A binder for this site on a heavy metal-binding domain-containing protein from Cellvibrionales faced a mixed chemical problem. The surface offered a β-strand edge, whose backbone could accept a partner strand, beside a helix that set hydrophobic side chains among acidic and basic ones.

Target sequence: MPFITDAQFADRTILRTIGVVQGSTVRSKSLPAELSSDHVTLPGAELVTFTADLSEARSQAVDRMKIQAFIQGANAVVSTHFNTSMIDLGATEILVYGTAVIVASPTI

Starting minibinder, 78 residues: SPEENVFIFESPRDRRFIVLRQIRPFLRENERRGNGGGSAINRLVRRALRVVDRIEDEEEKLEALIAILLFLEELAAA

Co-folded model of the target and the binder:
Amino acid sequence: MPFITDAQFADRTILRTIGVVQGSTVRSKSLPAELSSDHVTLPGAELVTFTADLSEARSQAVDRMKIQAFIQGANAVVSTHFNTSMIDLGATEILVYGTAVIVASPTI
Amino acid sequence: SPEENVFIFESPRDRRFIVLRQIRPFLRENERRGNGGGSAINRLVRRALRVVDRIEDEEEKLEALIAILLFLEELAAA
């Protein structure tokens, strides 16, 4: 029996739990090479380009999850998790999901 | 560091910024393609964004921005 009645995080009380929200992005592994017309890469440079693309995909997935939360009237998302998977044709899917909630305003 | 387990959307401005950040790539793609359909869509969206900017109610403003984003997503899927 949970006796932690204050579901507070970042100094806030959860007023309502709405439900699970998620966002996803799909990126092709070959996209950095196609964006580079010369396809002239060093091993370190190729890794940096791939990492930057994954970072952009992660940010896009997070934004999509946040927007789903906004649509449902939430003002916060908690307990978020990322999942990265390879799908058909060498594409990568970034999935993020979490729990959309309404938290109390900070004390004035 | 702000670990990405929790996201709090305190500021209405921050919520609007997140939606706008998702709208911008559609506008850039429409300009890159350079066809007349893309230019017309962008003119319509920029007009709609100016109307949204005049909305006073913050929740209504956010809902309007989201509607613009959903419209662009539907067009891109067609």

All structures and effects described here came from a predictive model, not from measurement, and real binding may differ.

In the starting design, binder residues Asn5 to Phe9 ran along the target's strand edge, from Asn75 to Thr80. The binder's first helix lay across the target's Asp63, Lys66, Ile67 and Phe70, while its third reached Ile67, Phe70 and Ile71. Each candidate was made from, and compared with, the best design so far, called the parent.

The candidate F9L/R21Y was a far poorer predicted binder and had no reliable pose. In the parent, Phe9 had nestled against the target's Lys66, Phe70 and Asn75 to Val77, and Arg21 had formed a salt bridge with target Asp63. Either change might have been responsible.

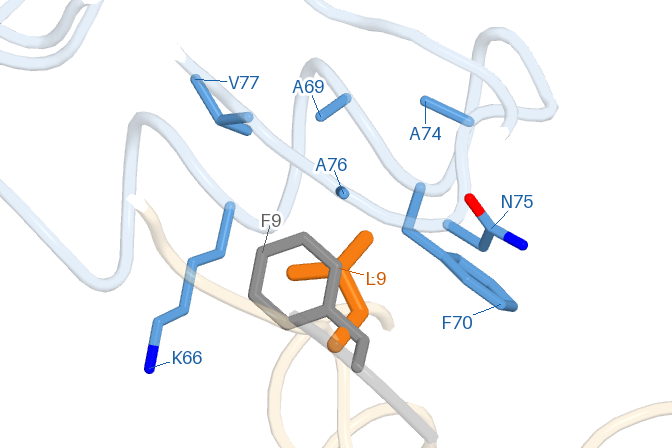
F9L near target Lys66, Phe70 and Val77, with the old side chain gray, the new one orange and target residues blue. Dashes in these pictures mark polar contacts in a single prediction; some don't hold up in repeat predictions, and the text doesn't count them.

With E4Q/N5A, computed binding went down. Binder Glu4 had made no lasting contact, and glutamine only grazed the target's Asp6 and Thr80. Alanine kept a hydrogen bond to Thr80 but lost Asn5's backbone pairing with Ser79 and Thr80, which suggested fraying at the end of the paired strands.

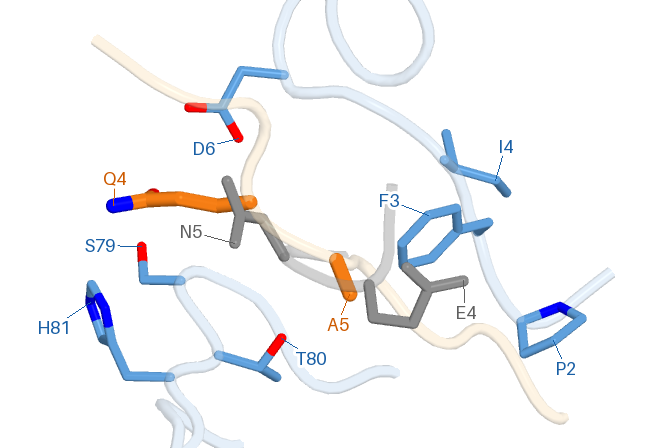
E4Q/N5A near target Asp6, Ser79 and Thr80.

N5Y underperformed in silico. The tyrosine rested on target Phe82 and stayed hydrogen-bonded to Thr80, but the backbone bond to Ser79 disappeared. The added aromatic contact apparently did not repay the lost pairing.

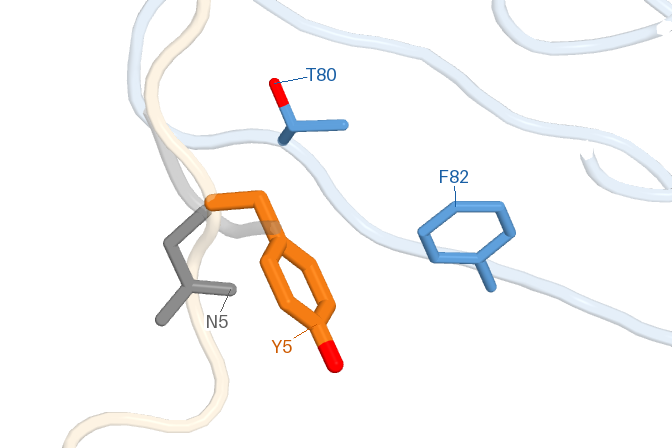
N5Y with target Thr80 and Phe82.

For E10A the predicted effect was negative. Binder Glu10 had formed a salt bridge with target Arg12, whereas the short, uncharged alanine held no contact. That ion pair probably helped secure the other end of the binder's strand.

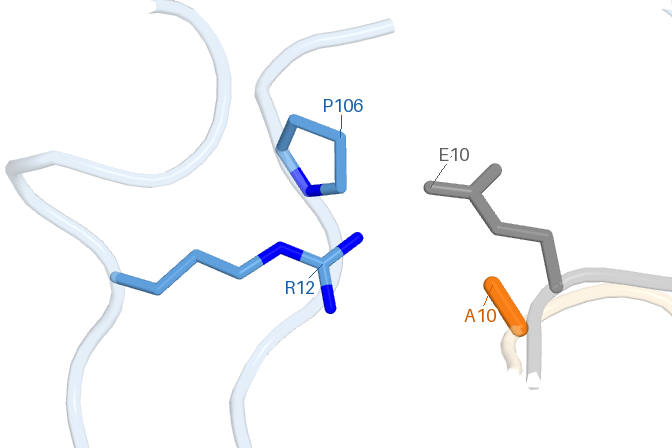
E10A with target Arg12 and Pro106.

E4R/F9H was predicted to bind far more weakly, and could not be placed with confidence. Histidine put a polar ring where binder Phe9 had lain in largely hydrophobic surroundings. This seemed a likelier cause than the charge reversal at position 4, which had been out of contact, though the swaps were not separated.

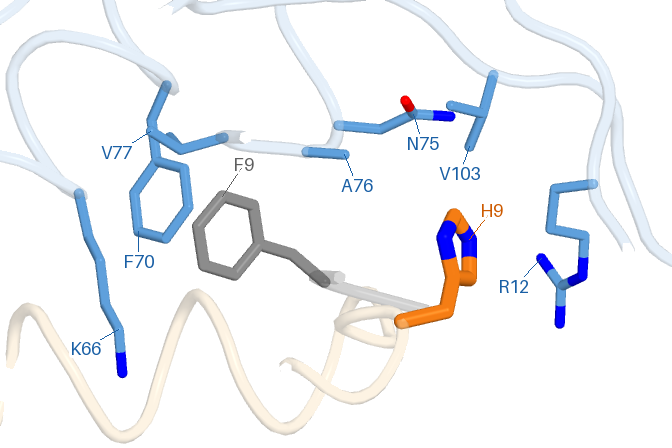
F9H, overlaid on the parent's pose, near target Lys66, Phe70 and Val77.

Computed binding fell steeply with E10Y, leaving no dependable pose. Like alanine, tyrosine could not form the salt bridge to target Arg12, and its bulk may have imposed a further penalty.

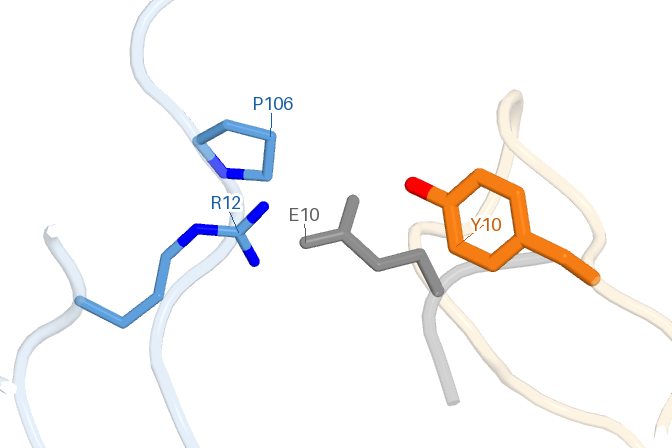
E10Y, overlaid on the parent's pose, with target Arg12 and Pro106.

I18V was a better predicted binder and became the parent. Valine, in the binder's first helix, touched the same target residues as isoleucine had: Asp63, Lys66, Ile67 and Phe70. The contacts alone did not explain the gain, but the pose shifted, so trimming one carbon may have let the helices settle together more comfortably.

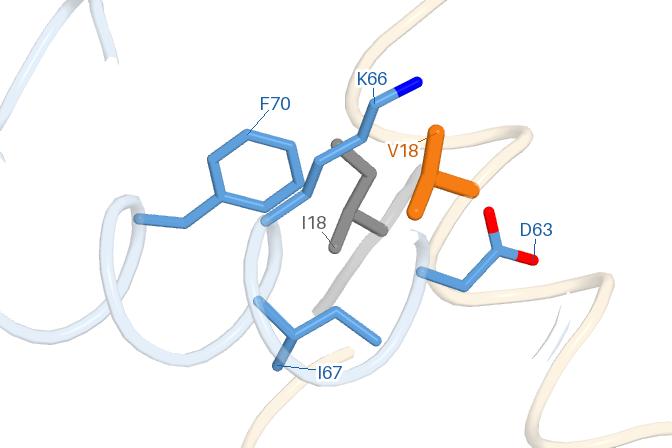
I18V against target Asp63, Lys66, Ile67 and Phe70.

D14Y/L62F underperformed this new parent in silico. Tyr14 gained a hydrogen bond to target Lys66 where aspartate had held no contact, and Phe62 lay on target Phe70 as leucine had. However, the binder moved, parting its Val19 from Phe70 and its Ile8 from the target's own Phe9. One or both rings may have crowded the fit.

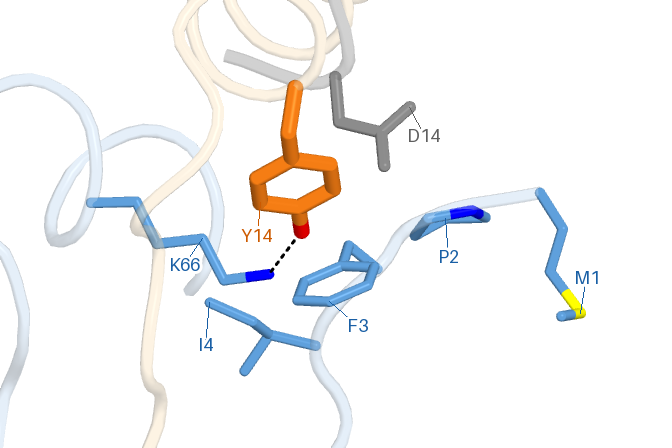
D14Y near target Lys66 and the stretch from Met1 to Ile4.

The predicted effect of R21L was strongly negative, with no trustworthy pose. Leucine could not replace binder Arg21's salt bridge to target Asp63. That attraction evidently outweighed any repulsion from target Lys66 nearby, and its loss could have sufficed to explain the earlier F9L/R21Y result.

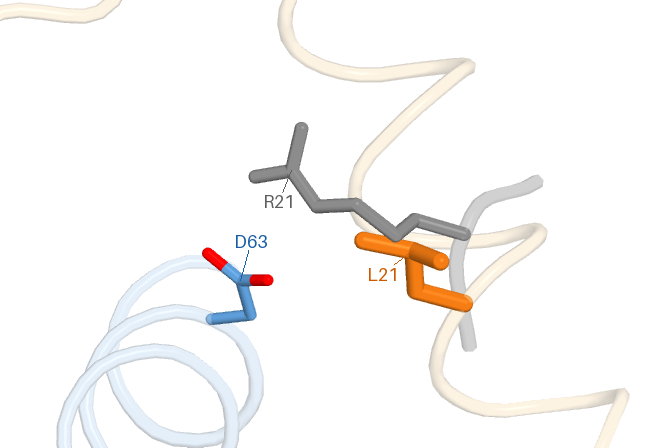
R21L with target Asp63.

R15V was a much poorer predicted binder. Valine still touched target Phe70, as arginine had, but the pose changed and binder Phe9 and Val18 both lost that ring. New contacts, from binder Gln22 to target Arg64 and binder Ile66 to Phe70, did not compensate. Arginine's long hydrocarbon stem may have supported the packing in a way that a short, branched side chain could not.

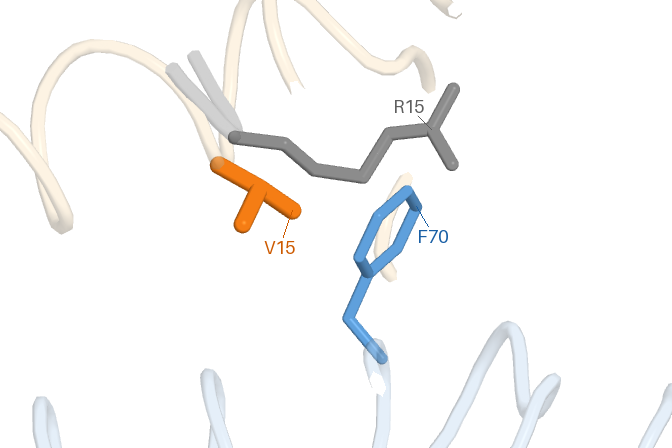
R15V with target Phe70.

E29K left computed binding essentially unchanged, and the parent was retained. Neither glutamate nor lysine at this first-helix position engaged the target steadily, so the charge presumably mattered little.

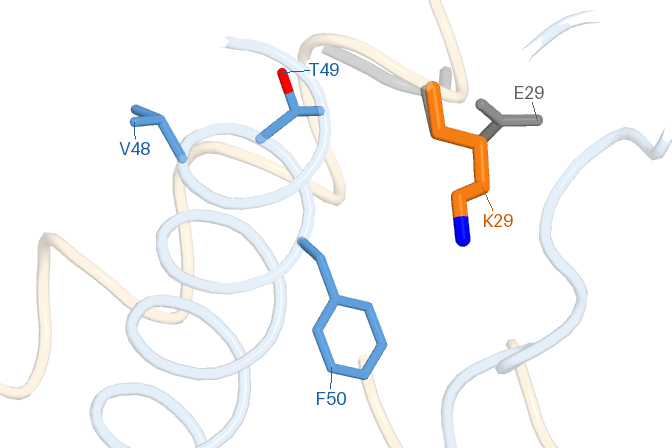
E29K near target Val48, Thr49 and Phe50.

V19L was predicted to bind much more weakly. Leucine met the same target residues as valine, Ile67 and Phe70, but the binder shifted and its Glu10 came to touch target Asn75. As at position 18, the larger side chain seemed to fit less well against this patch.

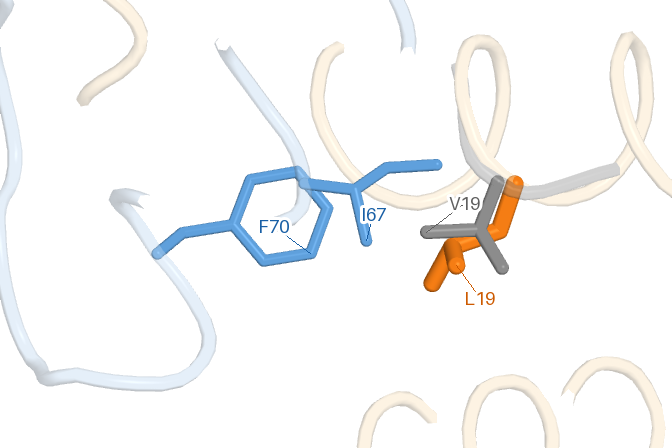
V19L against target Ile67 and Phe70.

With D14G/Q22E, computed binding dropped sharply and no credible pose emerged. Binder Gln22 had hydrogen-bonded to target Asp63 and lain against Ile67, so glutamate would have set one acid beside another. Glycine at position 14 removed no steady contact but could have loosened the helix, and the two effects could not be told apart.

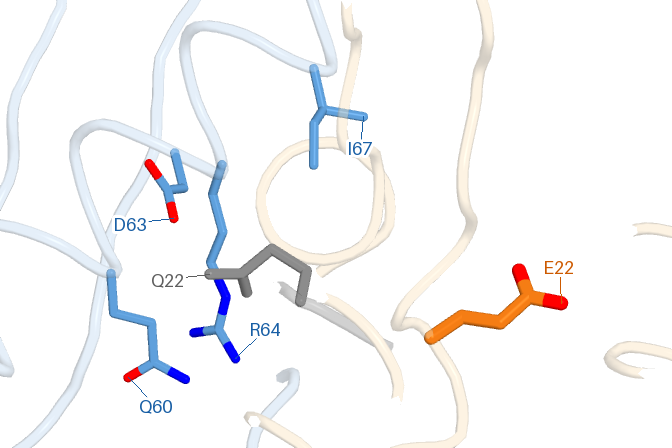
Q22E, overlaid on the parent's pose, near target Asp63, Arg64 and Ile67.

F9Y underperformed by a wide margin in silico. Binder Phe9 had filled the space between the target's helix and strand, with a backbone hydrogen bond to Asn75. Tyrosine lost that bond and touched only Asn75 and Pro106, while the shifted binder also gave up its Glu10 bridge to target Arg12. The recess appeared to have no place for a hydroxyl group.

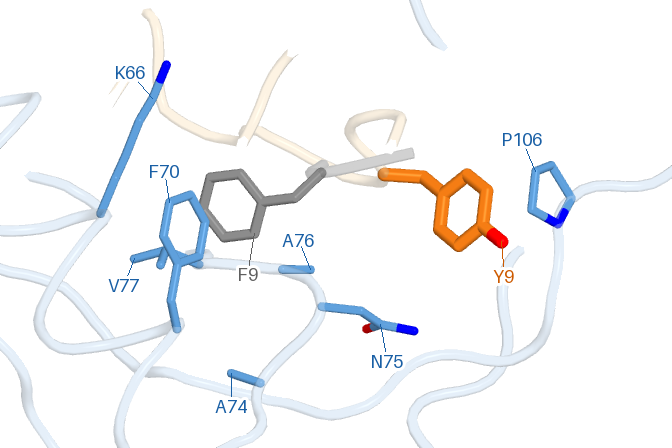
F9Y near target Phe70, Asn75 and Pro106.

P25R/L69V was predicted to bind more tightly and was carried forward as the parent. Where binder Pro25 had made no steady contact, arginine formed salt bridges with the target's Glu56 and Asp63, hydrogen-bonded to Ser59 and lay along Gln60. Val69 kept leucine's contact with target Ile67. In the adjusted pose, binder Leu70 reached target Ile71 and binder Glu73 paired with target Arg64, while binder Gln22 let go of Asp63. A cation suited this acidic stretch, although the credit could not be divided between the swaps.

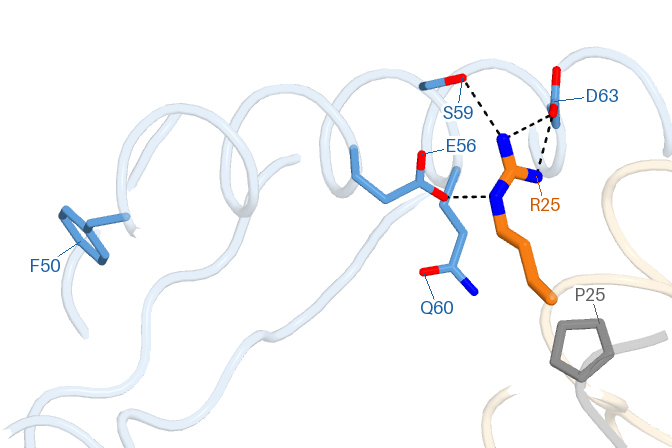
P25R with target Glu56, Ser59, Gln60 and Asp63.

E4R/F9L performed about as well as the parent in silico and was not adopted. Binder Arg4 stayed out of contact. Leu9 lost target Val77 but preserved phenylalanine's other contacts, including the backbone bond to Asn75. In this background, at least, the recess seemed content with a nonpolar side chain that was not aromatic.

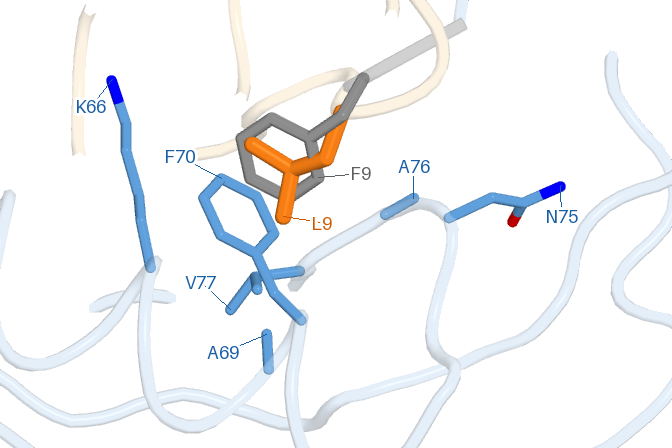
F9L near target Lys66, Phe70, Asn75 and Val77.

For E3I/R25M the predicted effect was heavily negative. Binder Ile3 found target Phe9, where glutamate had held no contact. Methionine lay against target Glu56 and Gln60 but lacked Arg25's salt bridges and hydrogen bond. Length without charge was probably insufficient, though E3I may have contributed.

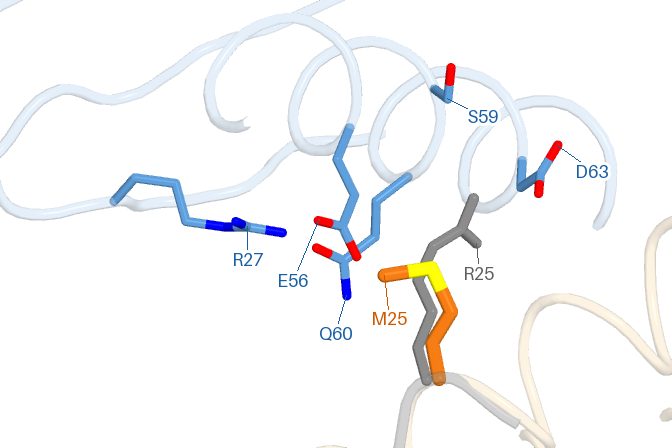
R25M with target Glu56, Ser59, Gln60 and Asp63.

R25H was a poorer predicted binder. Histidine, shorter and mostly neutral, only brushed target Glu56, which paired with binder Arg28 instead. The contacts from binder Leu70 to target Ile71 and from binder Glu73 to target Arg64 also vanished. This single swap supported a real role for Arg25 in the modelled interface.

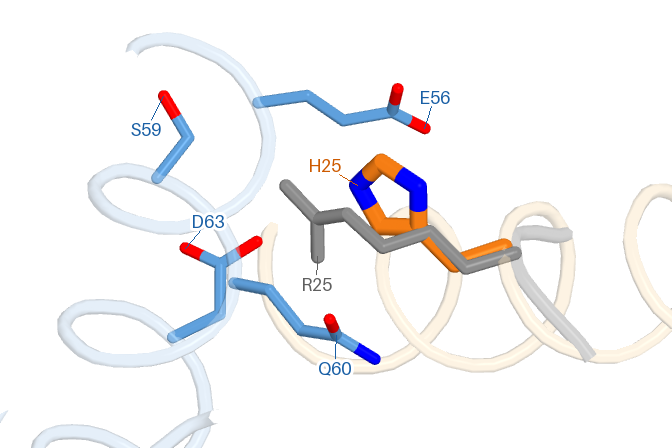
R25H with target Glu56, Ser59, Gln60 and Asp63.

The best design overall carried I18V/P25R/L69V. It was a far better predicted binder than the starting design, and its interface was modelled with confidence.

Final sequence: SPEENVFIFESPRDRRFVVLRQIRRFLRENERRGNGGGSAINRLVRRALRVVDRIEDEEEKLEALIAIVLFLEELAAA

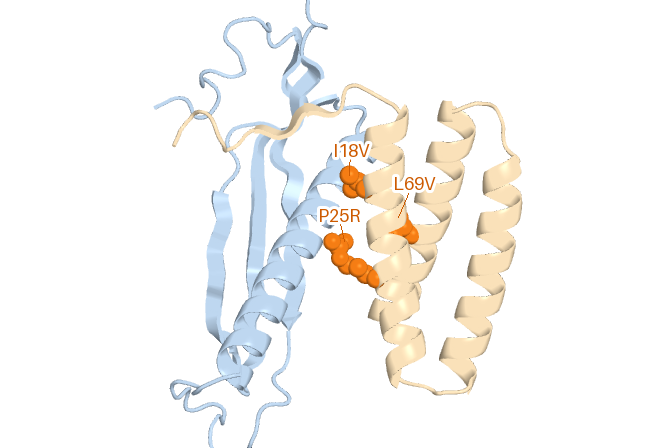
The final complex, with the target pale blue, the binder pale orange and the side chains changed by I18V/P25R/L69V as orange spheres.

The predictions favored a binder that paired its backbone with the target's strand edge through Asn5, Phe7 and Phe9, with Glu10 answering target Arg12. Binder position 9 needed a nonpolar side chain, phenylalanine or, in the later background, leucine. Against the target's Ile67 and Phe70, compact valines at binder positions 18 and 19 were preferred, alongside the long Arg15. The target's acidic Glu56 and Asp63 called for long cations, supplied by binder Arg21 and Arg25, while the third helix added hydrophobic contacts to Ile67 and Ile71 and an acid opposite Arg64. The predictions counseled against polar rings at binder position 9, extra bulk over the hydrophobic patch, uncharged replacements at positions 10, 21 and 25 and, less certainly, an acid facing target Asp63.